The starting design is a 76-residue helical minibinder that rests its first two helices against the C-terminal region of a HAD family hydrolase from Rhizobiaceae.

Target: MTGIDLIIFDCDGVLVDSEIIASEVEAGLLTEAGYPISIEEMSERFSGMTWRDTLLAVEKEASIPLSASLIDKVDAILDVRLARDVKIIEGVRPALMQLTLPHCICSNSTSQRLAMMLGKVGIRDHFGKHIYSARDLGPDRVKPKPDIFLHGAAQFGVDPARVLVIEDSVHGIHGARAAGMRVVGFTGGSHTFAAHADKLTEAGAETVISRMAALPGVIAALAEWSESMTA

Starting binder: SLKQEYLAQFRDLYLEATDPALKRQIQEAALDLVAGAYALAPSGLSQGEKNRRTRRSAERALRKVRADARRVRRLN

In silico complex, binder last:
């Protein structure tokens, strides 16, 4: 009928406003290393890339030898900043309280970081054991690979085709689509940029919302639209 | 209902369209219609005011979809 029996949330940039903090830290480290870059440029150019891949791209482009210690620095700095400054994305609590469908988190962040951030913003207990890190599946199993999404669906015994994923990133949408899942794009994080919604649509998002408050209505709309098409 | 009448129009346009971007646009308009009705349901507005708002937004979306469908047809 509706085709949706499980909602999977990305965490960073969807539930917690962590991506802007990551962009601030990364832009700062690159600038200190001799590659000036703004937070906005960081978000637009390198969104969805690992820090290691970002460093490799900058090193190649600028012919600046970047210290191997930069690879390790970002996580320590970022964890301190997130523990101090991360905030819940606007509208998340009301949206979660309105949901009647089962829901969980699938993220490329470590379980430790997820627990810290979700605890700080006060929604960890709401999700309970249903907080899943791709890092726990293996170092090469992160999004855009579908593994974490398939894992989340398996925990609820739900067919991937009956899952709706909420994602803010191209790589996350690619992972969800590779898993055979439907996707709503989200652009309500502070790290958003002018072309963000268009990139999410091109990546395979069925629709894009800019406010989490719109989520309950969009779920209802997707169900009614699906039903009208089977007439 | 007024919502269901418009939803049927968007469905017909969607099934007729062959251009992927146009199909996405039609689906987006249909999703906006249903989500908008969902948002209006708990409001204190009269049913007449709810219908007027629904009609206004749906008609605007239909005009845009139909105009864009004509542009796409020029390329065929």
């Amino acid at each position: 009928m509706t085709g949706i029996d499980l909602i999977i949330f990305d965490c960073d940039g969807v539930l917690v406003d962590s991506e802007i903090i990551a962009s601030e830290v990364e832009a700062g480290l690159l600038t200190e290393a001799g590659y000036p870059i703004s937070i906005e440029e960081m978000s637009e150019r390198f969104s969805g890339m690992t820090w290691r891949d970002t460093l490799l791209a900058v090193e190649k482009e600028a012919s600046i030898p970047l210290s191997a210690s930069l690879i390790d620095k970002v996580d320590a700095i970022l964890d301190v900043r997130l523990a101090r400054d991360v905030k819940i994305i606007e509208g998340v609590r009301p949206a979660l309280m309105q949901l009647t469908l089962p829901h969980c988190i699938c993220s490329n962040s470590t379980s430790q970081r997820l627990a810290m951030m979700l605890g700080k913003v006060g929604i960890r207990d709401h999700f309970g054991k249903h907080i899943y890190s791709a890092r726990d599946l293996g170092p090469d199993r992160v999004k855009p690979k579908p593994d974490i999404f398939l894992h989340g669906a398996a925990q609820f015994g739900v067919d991937p085709a009956r899952v709706l994923v909420i994602e803010d990133s191209v790589h996350g949408i690619h992972g969800a689509r590779a898993a055979g899942m439907r996707v709503v794009g989200f652009t309500g994080g502070s790290h958003t940029f002018a072309a963000h919604a268009d990139k999410l649509t091109e990546a395979g998002a069925e629709t894009v919302i800019s406010r989490m408050a719109a989520l309950p209505g969009v779920i209802a709309a997707l169900a009614e639209w699906s039903e009208s098409m089977t007439a | 209902s007024l919502k269901q009448e418009y939803l049927a129009q968007f469905r017909d346009l969607y099934l007729e369209a062959t251009d992927p971007a146009l199909k996405r646009q039609i689906q987006e308009a249909a999703l906006d219609l249903v989500a908008g009705a969902y948002a209006l349901a708990p409001s204190g507005l009269s049913q007449g005011e709810k219908n007027r708002r629904t009609r206004r937004s749906a008609e605007r979306a239909l005009r845009k979809v139909r105009a864009d469908a004509r542009r796409v047809r020029r390329l065929n």

The binder surrounds target Trp225 with Leu7 and Tyr14 from helix 1 and Gln27, Ala30 and Leu31 from helix 2. Binder Arg11, Tyr14 and Leu15 cover target Met229, while binder Val34 and Tyr38 lie along the target helix between Pro216 and Glu224. Binder Lys3 forms a salt bridge with target Glu224, and binder Glu28 hydrogen-bonds to target Thr207.

All structures and binding effects here are computed, not measured. Each variant is built on and compared with the best design so far, called the template.

Val34Leu, in helix 2, is predicted to improve binding. Valine touches target Ala221 and Glu224; leucine keeps both and also reaches Trp225, so its extra carbon probably fills space beside the indole ring. Although binder Glu28 loses its hydrogen bond, this variant becomes the template.

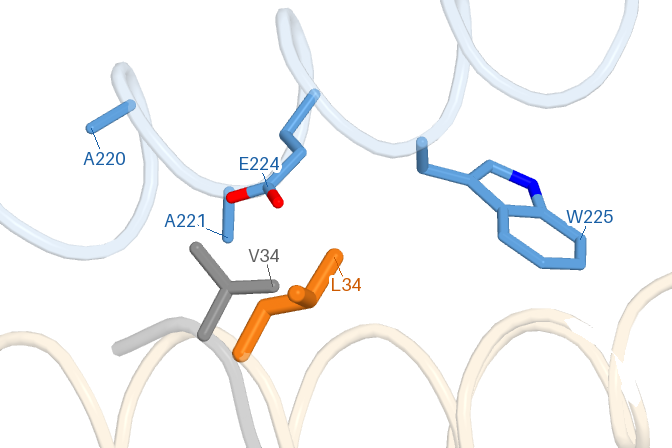
Val34Leu with target Ala220, Ala221, Glu224 and Trp225, showing the old side chain in gray, the new in orange and target residues in blue. In every panel, a dashed line is a polar contact in that particular model; only those that persist from model to model count as bonds in the text.

Tyr38His is predicted to be tolerated, with little change. Tyrosine lies against target Ala220 and Ala221 and, in this template, hydrogen-bonds to Glu224. The smaller histidine retains only Ala220, which suggests that the hydrogen bond contributes little. The template keeps tyrosine.

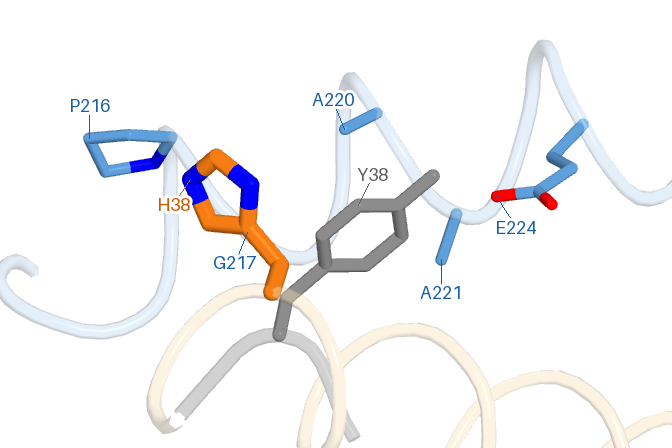
Tyr38His beside target Pro216, Gly217, Ala220, Ala221 and Glu224.

With Leu34Phe, predicted affinity decreases sharply. Leucine fits against target Ala221, Glu224 and Trp225, but the variant cannot be placed reliably on the target. A rigid aromatic ring may be too bulky here.

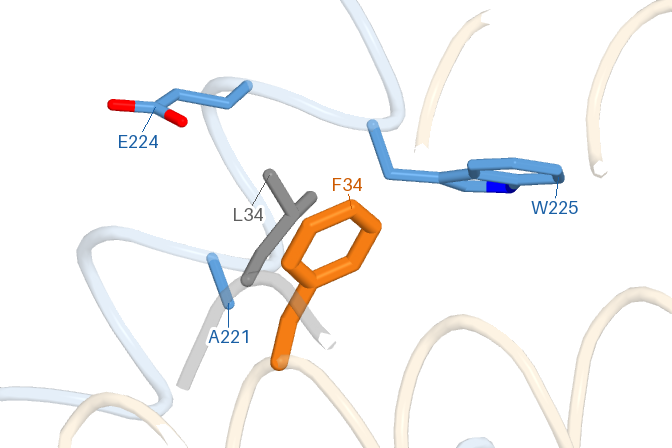
Leu34Phe with target Ala221, Glu224 and Trp225.

Tyr14Thr, in helix 1, is expected to hurt. Tyrosine spans target Trp225 and Met229, whereas the short threonine reaches only Met229. The likely cost is lost packing against the tryptophan.

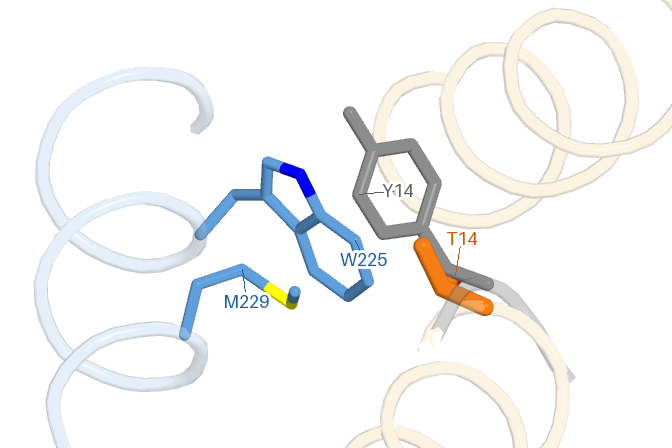
Tyr14Thr with target Trp225 and Met229.

The combination of Leu34Val, Ala35Arg and Tyr38Val ranks lower. Arginine reaches target Val218, but Val34 gives up target Trp225, and Val38 only grazes the surface that tyrosine covered. The lost packing plausibly outweighs the gain, though the individual effects cannot be separated.

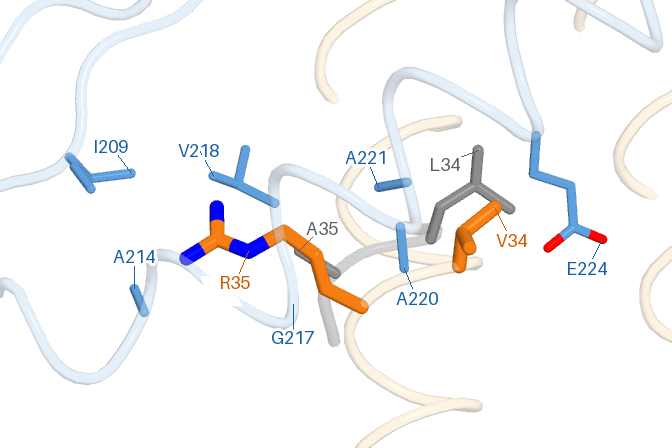
Leu34Val and Ala35Arg near target Gly217, Val218, Ala221 and Glu224.

Glu28Gln, in helix 2, is predicted to be strongly advantageous. The template's glutamate only brushes target Thr201 and Glu206, while glutamine hydrogen-bonds to Thr207 in the target loop. Glutamate makes that bond in some designs too, so the benefit may also come from removing a negative charge near target Glu206. Gln28 joins Leu34 in the template.

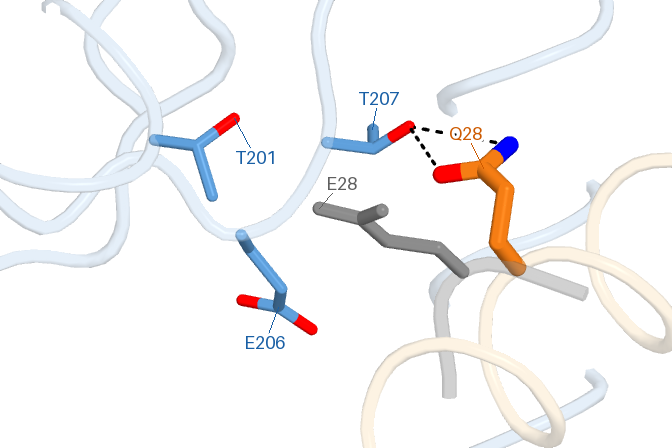
Glu28Gln with target Thr201, Glu206 and Thr207.

Next door, Gln27Lys is predicted to impair binding. Glutamine both rests against target Trp225 and hydrogen-bonds to it. Lysine keeps the packing but trades the hydrogen bond for a salt bridge with target Glu206. In this template the trade seems unfavorable, perhaps because pairing charges means stripping water from them.

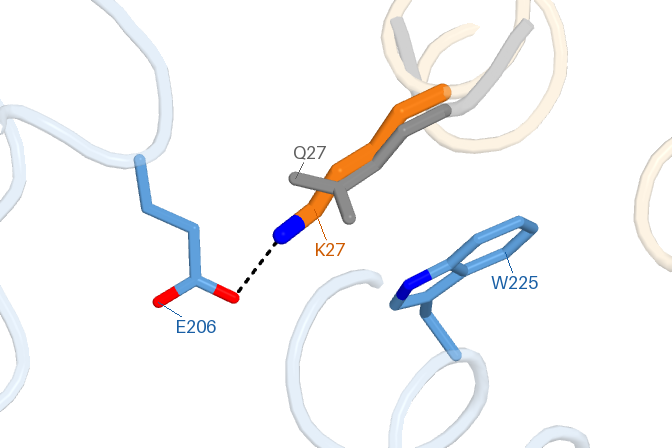
Gln27Lys with target Glu206 and Trp225.

Together, Leu7Val, Glu16Asp and Leu34Ala are predicted to be severely damaging, and no dependable bound arrangement emerges. Both leucines touch target Trp225 in the template, while binder Glu16 has no lasting target contact. Shortening both may remove too much hydrophobic cover, but no single mutation can be blamed.

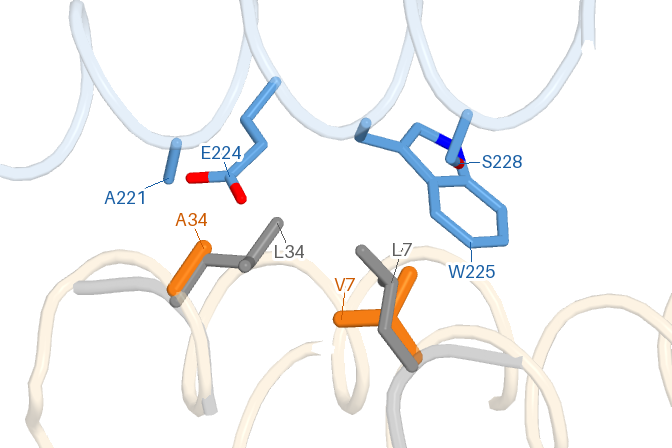
Leu34Ala and Leu7Val, laid onto the template's pose, with target Ala221, Glu224, Trp225 and Ser228.

A variant carrying Ile26Thr, Leu34Val and Tyr38Val ranks much lower. Position 26 stays out of the interface. Val34 falls short of target Trp225, Val38 loses most of tyrosine's contact with target Pro216, Gly217 and Ala220, and the hydrogen bonds from binder Gln4 and Gln27 disappear. The mutations collectively appear to loosen the interface.

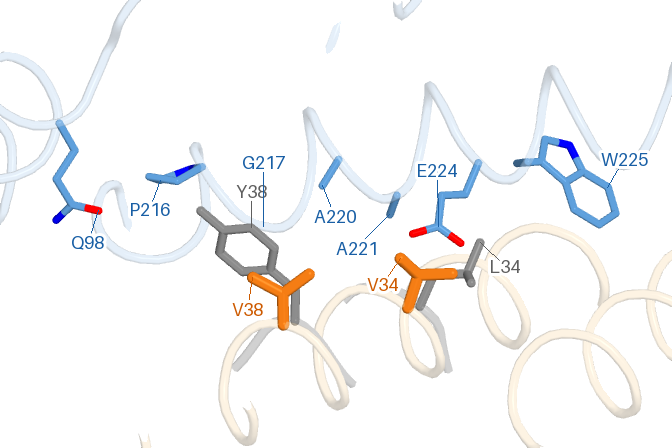
Leu34Val and Tyr38Val near target Pro216, Gly217, Ala220, Ala221, Glu224 and Trp225.

Lys64Glu, in helix 3, leaves predicted affinity about the same. Neither side chain engages the target, which probably explains why reversing the charge is tolerated. The template is unchanged.

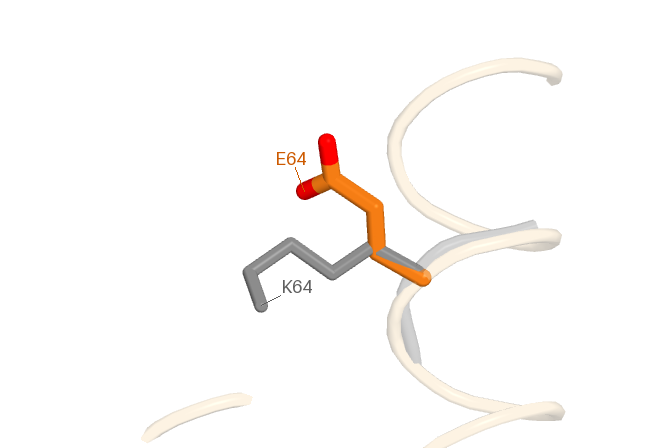
Lys64Glu, with no target residue close enough to draw.

In the same helix, Arg60Ala is expected to hurt greatly. Neither residue has a steady target contact, although binder Tyr38 loses its hold on target Pro216 and Gly217. Arginine might support the binder's own structure, but the contacts do not explain so large an effect.

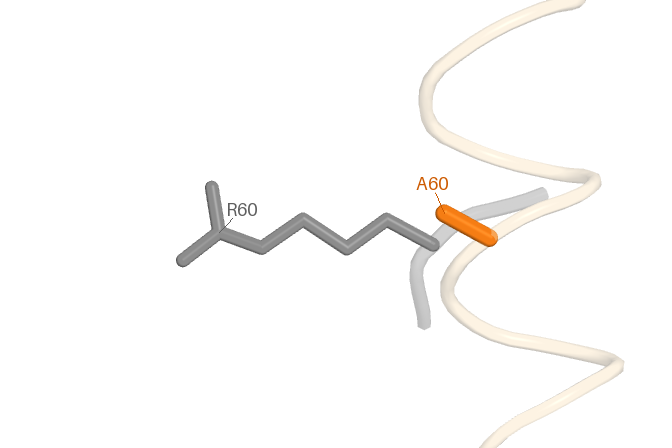
Arg60Ala, with no target residue within drawing range.

Predicted affinity decreases with Gln4Glu, in helix 1. The template's glutamine hydrogen-bonds to target Glu224, and glutamate loses that contact. An amide can donate a hydrogen bond to a carboxylate, whereas a second carboxylate is probably repelled.

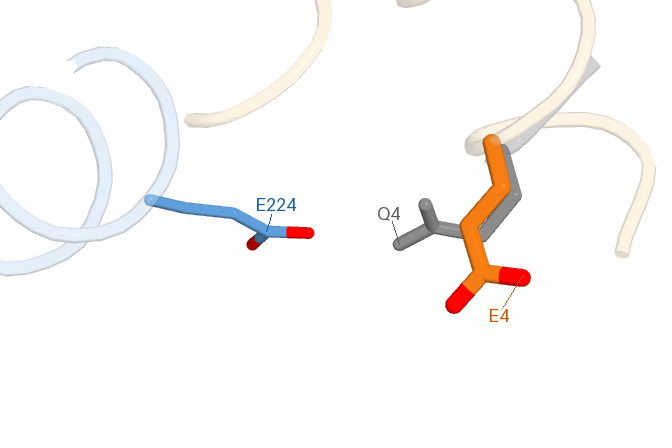
Gln4Glu with target Glu224.

Combining Arg24Asn, Gln27Asn and Leu34Tyr is predicted to impair binding severely. In the template, Arg24 skims target Thr201, while Gln27 and Leu34 both meet target Trp225; the variant has no trustworthy placement to compare. Tyrosine may crowd position 34, as suggested for phenylalanine, but either asparagine could contribute.

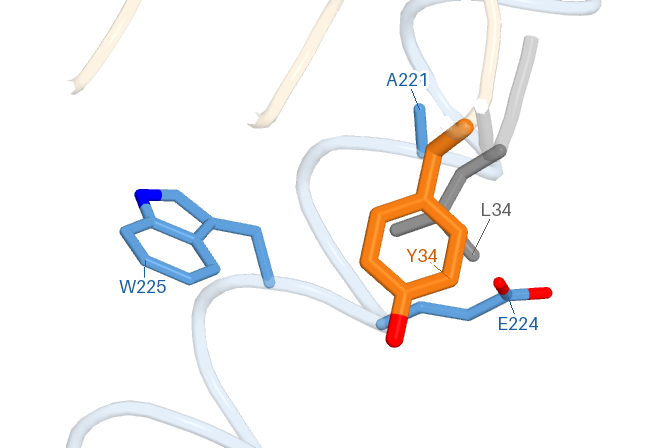
Leu34Tyr with target Ala221, Glu224 and Trp225.

Ala35Met, in helix 2, ranks about level with the template. Alanine scarcely reaches target Gly217 and Ala221, while the longer methionine settles against target Val218. That added contact brings no clear benefit here, and the template stays as it is.

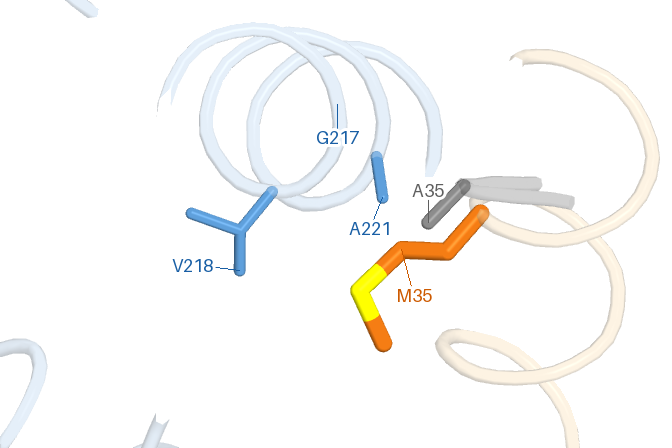
Ala35Met with target Gly217, Val218 and Ala221.

Farther along helix 2, Ala41Ser is predicted to be highly damaging. Neither residue holds a target contact, but binder Tyr38 leaves target Pro216 and hydrogen-bonds to Glu224. Serine favors helices less than alanine and may disturb the local structure; the contacts alone leave the size of the loss unexplained.

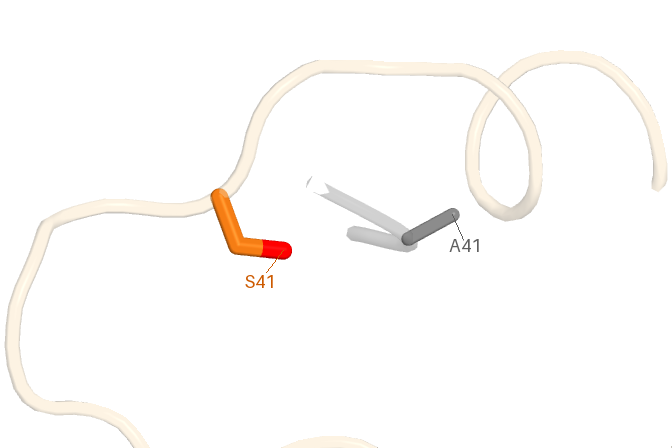
Ala41Ser, with the old binder laid onto the new pose and no target residue near enough to show.

Leu31Ile ranks lower. Leucine sits among target Thr207, Ala221, Leu222 and Trp225, and isoleucine keeps only Leu222. Because the two are isomers, shape is the likely cause: branching next to the backbone seems to fit this site poorly.

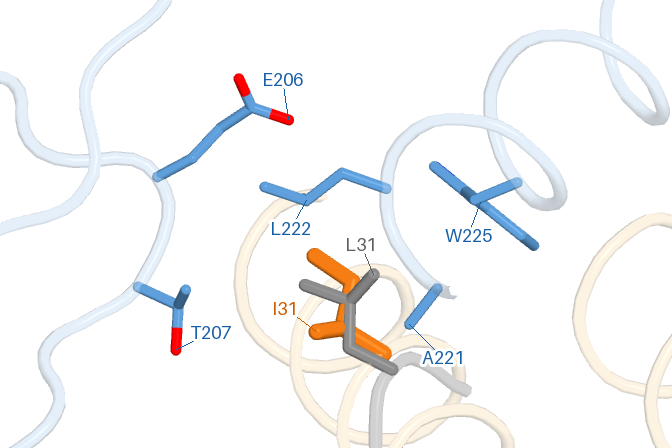
Leu31Ile with target Glu206, Thr207, Ala221, Leu222 and Trp225.

Leu7Val, Gln27Lys and Ala35Met together are expected to help, and all are carried forward. Val7 largely withdraws from target Trp225 and Ser228, while binder Arg11 gains contact with that tryptophan and binder Leu31 loses it. Lys27 again exchanges a hydrogen bond for the salt bridge to target Glu206, and Met35 now covers target Gly217 as well as Val218. Alone, Gln27Lys ranks lower and Ala35Met is neutral, while Leu7Val has no separate test. The smaller valine may let the interface settle differently, but the gain can be credited only to the combination.

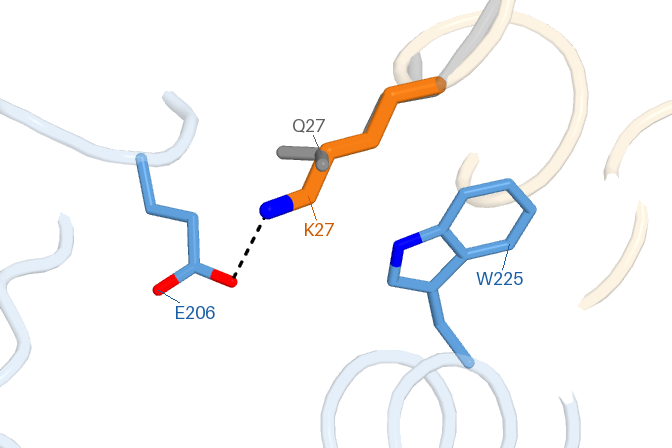
Gln27Lys in the combined variant, with target Glu206 and Trp225.

This variant is the best overall. With Leu7Val, Gln27Lys, Glu28Gln, Val34Leu and Ala35Met, it ranks far higher than the starting design, and its interface is predicted with confidence.

Final binder: SLKQEYVAQFRDLYLEATDPALKRQIKQAALDLLMGAYALAPSGLSQGEKNRRTRRSAERALRKVRADARRVRRLN

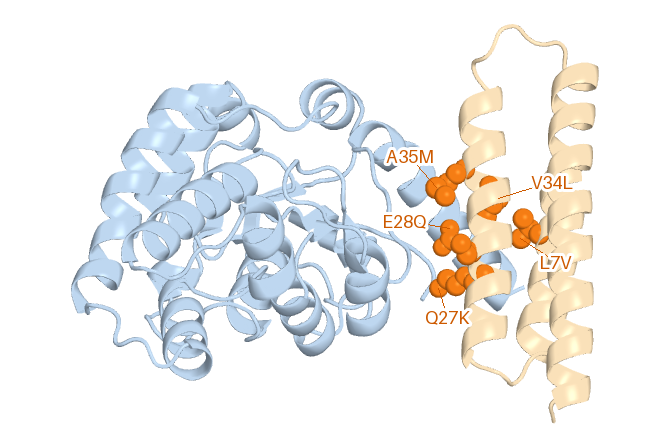
The final complex, with the target in pale blue, the binder in pale orange and side chains that differ from the start as orange spheres.

Against this target, the predictions favor closely fitted packing around Trp225 and its helical neighbors. On the binder, that means leucine at 31 and 34 and a large side chain such as tyrosine at 14. A ring, tyrosine or histidine, suits position 38. Near the target's acidic residues, the predictions prefer glutamine to glutamate at binder positions 4 and especially 28. Binder Lys27 is favored only in the company of Val7 and Met35, so these are best kept as a set.

The predictions argue against aromatic or shorter residues at binder position 34, isoleucine at 31 and threonine at 14. They also favor preserving binder Arg60 and Ala41, even though neither makes steady contact with the target.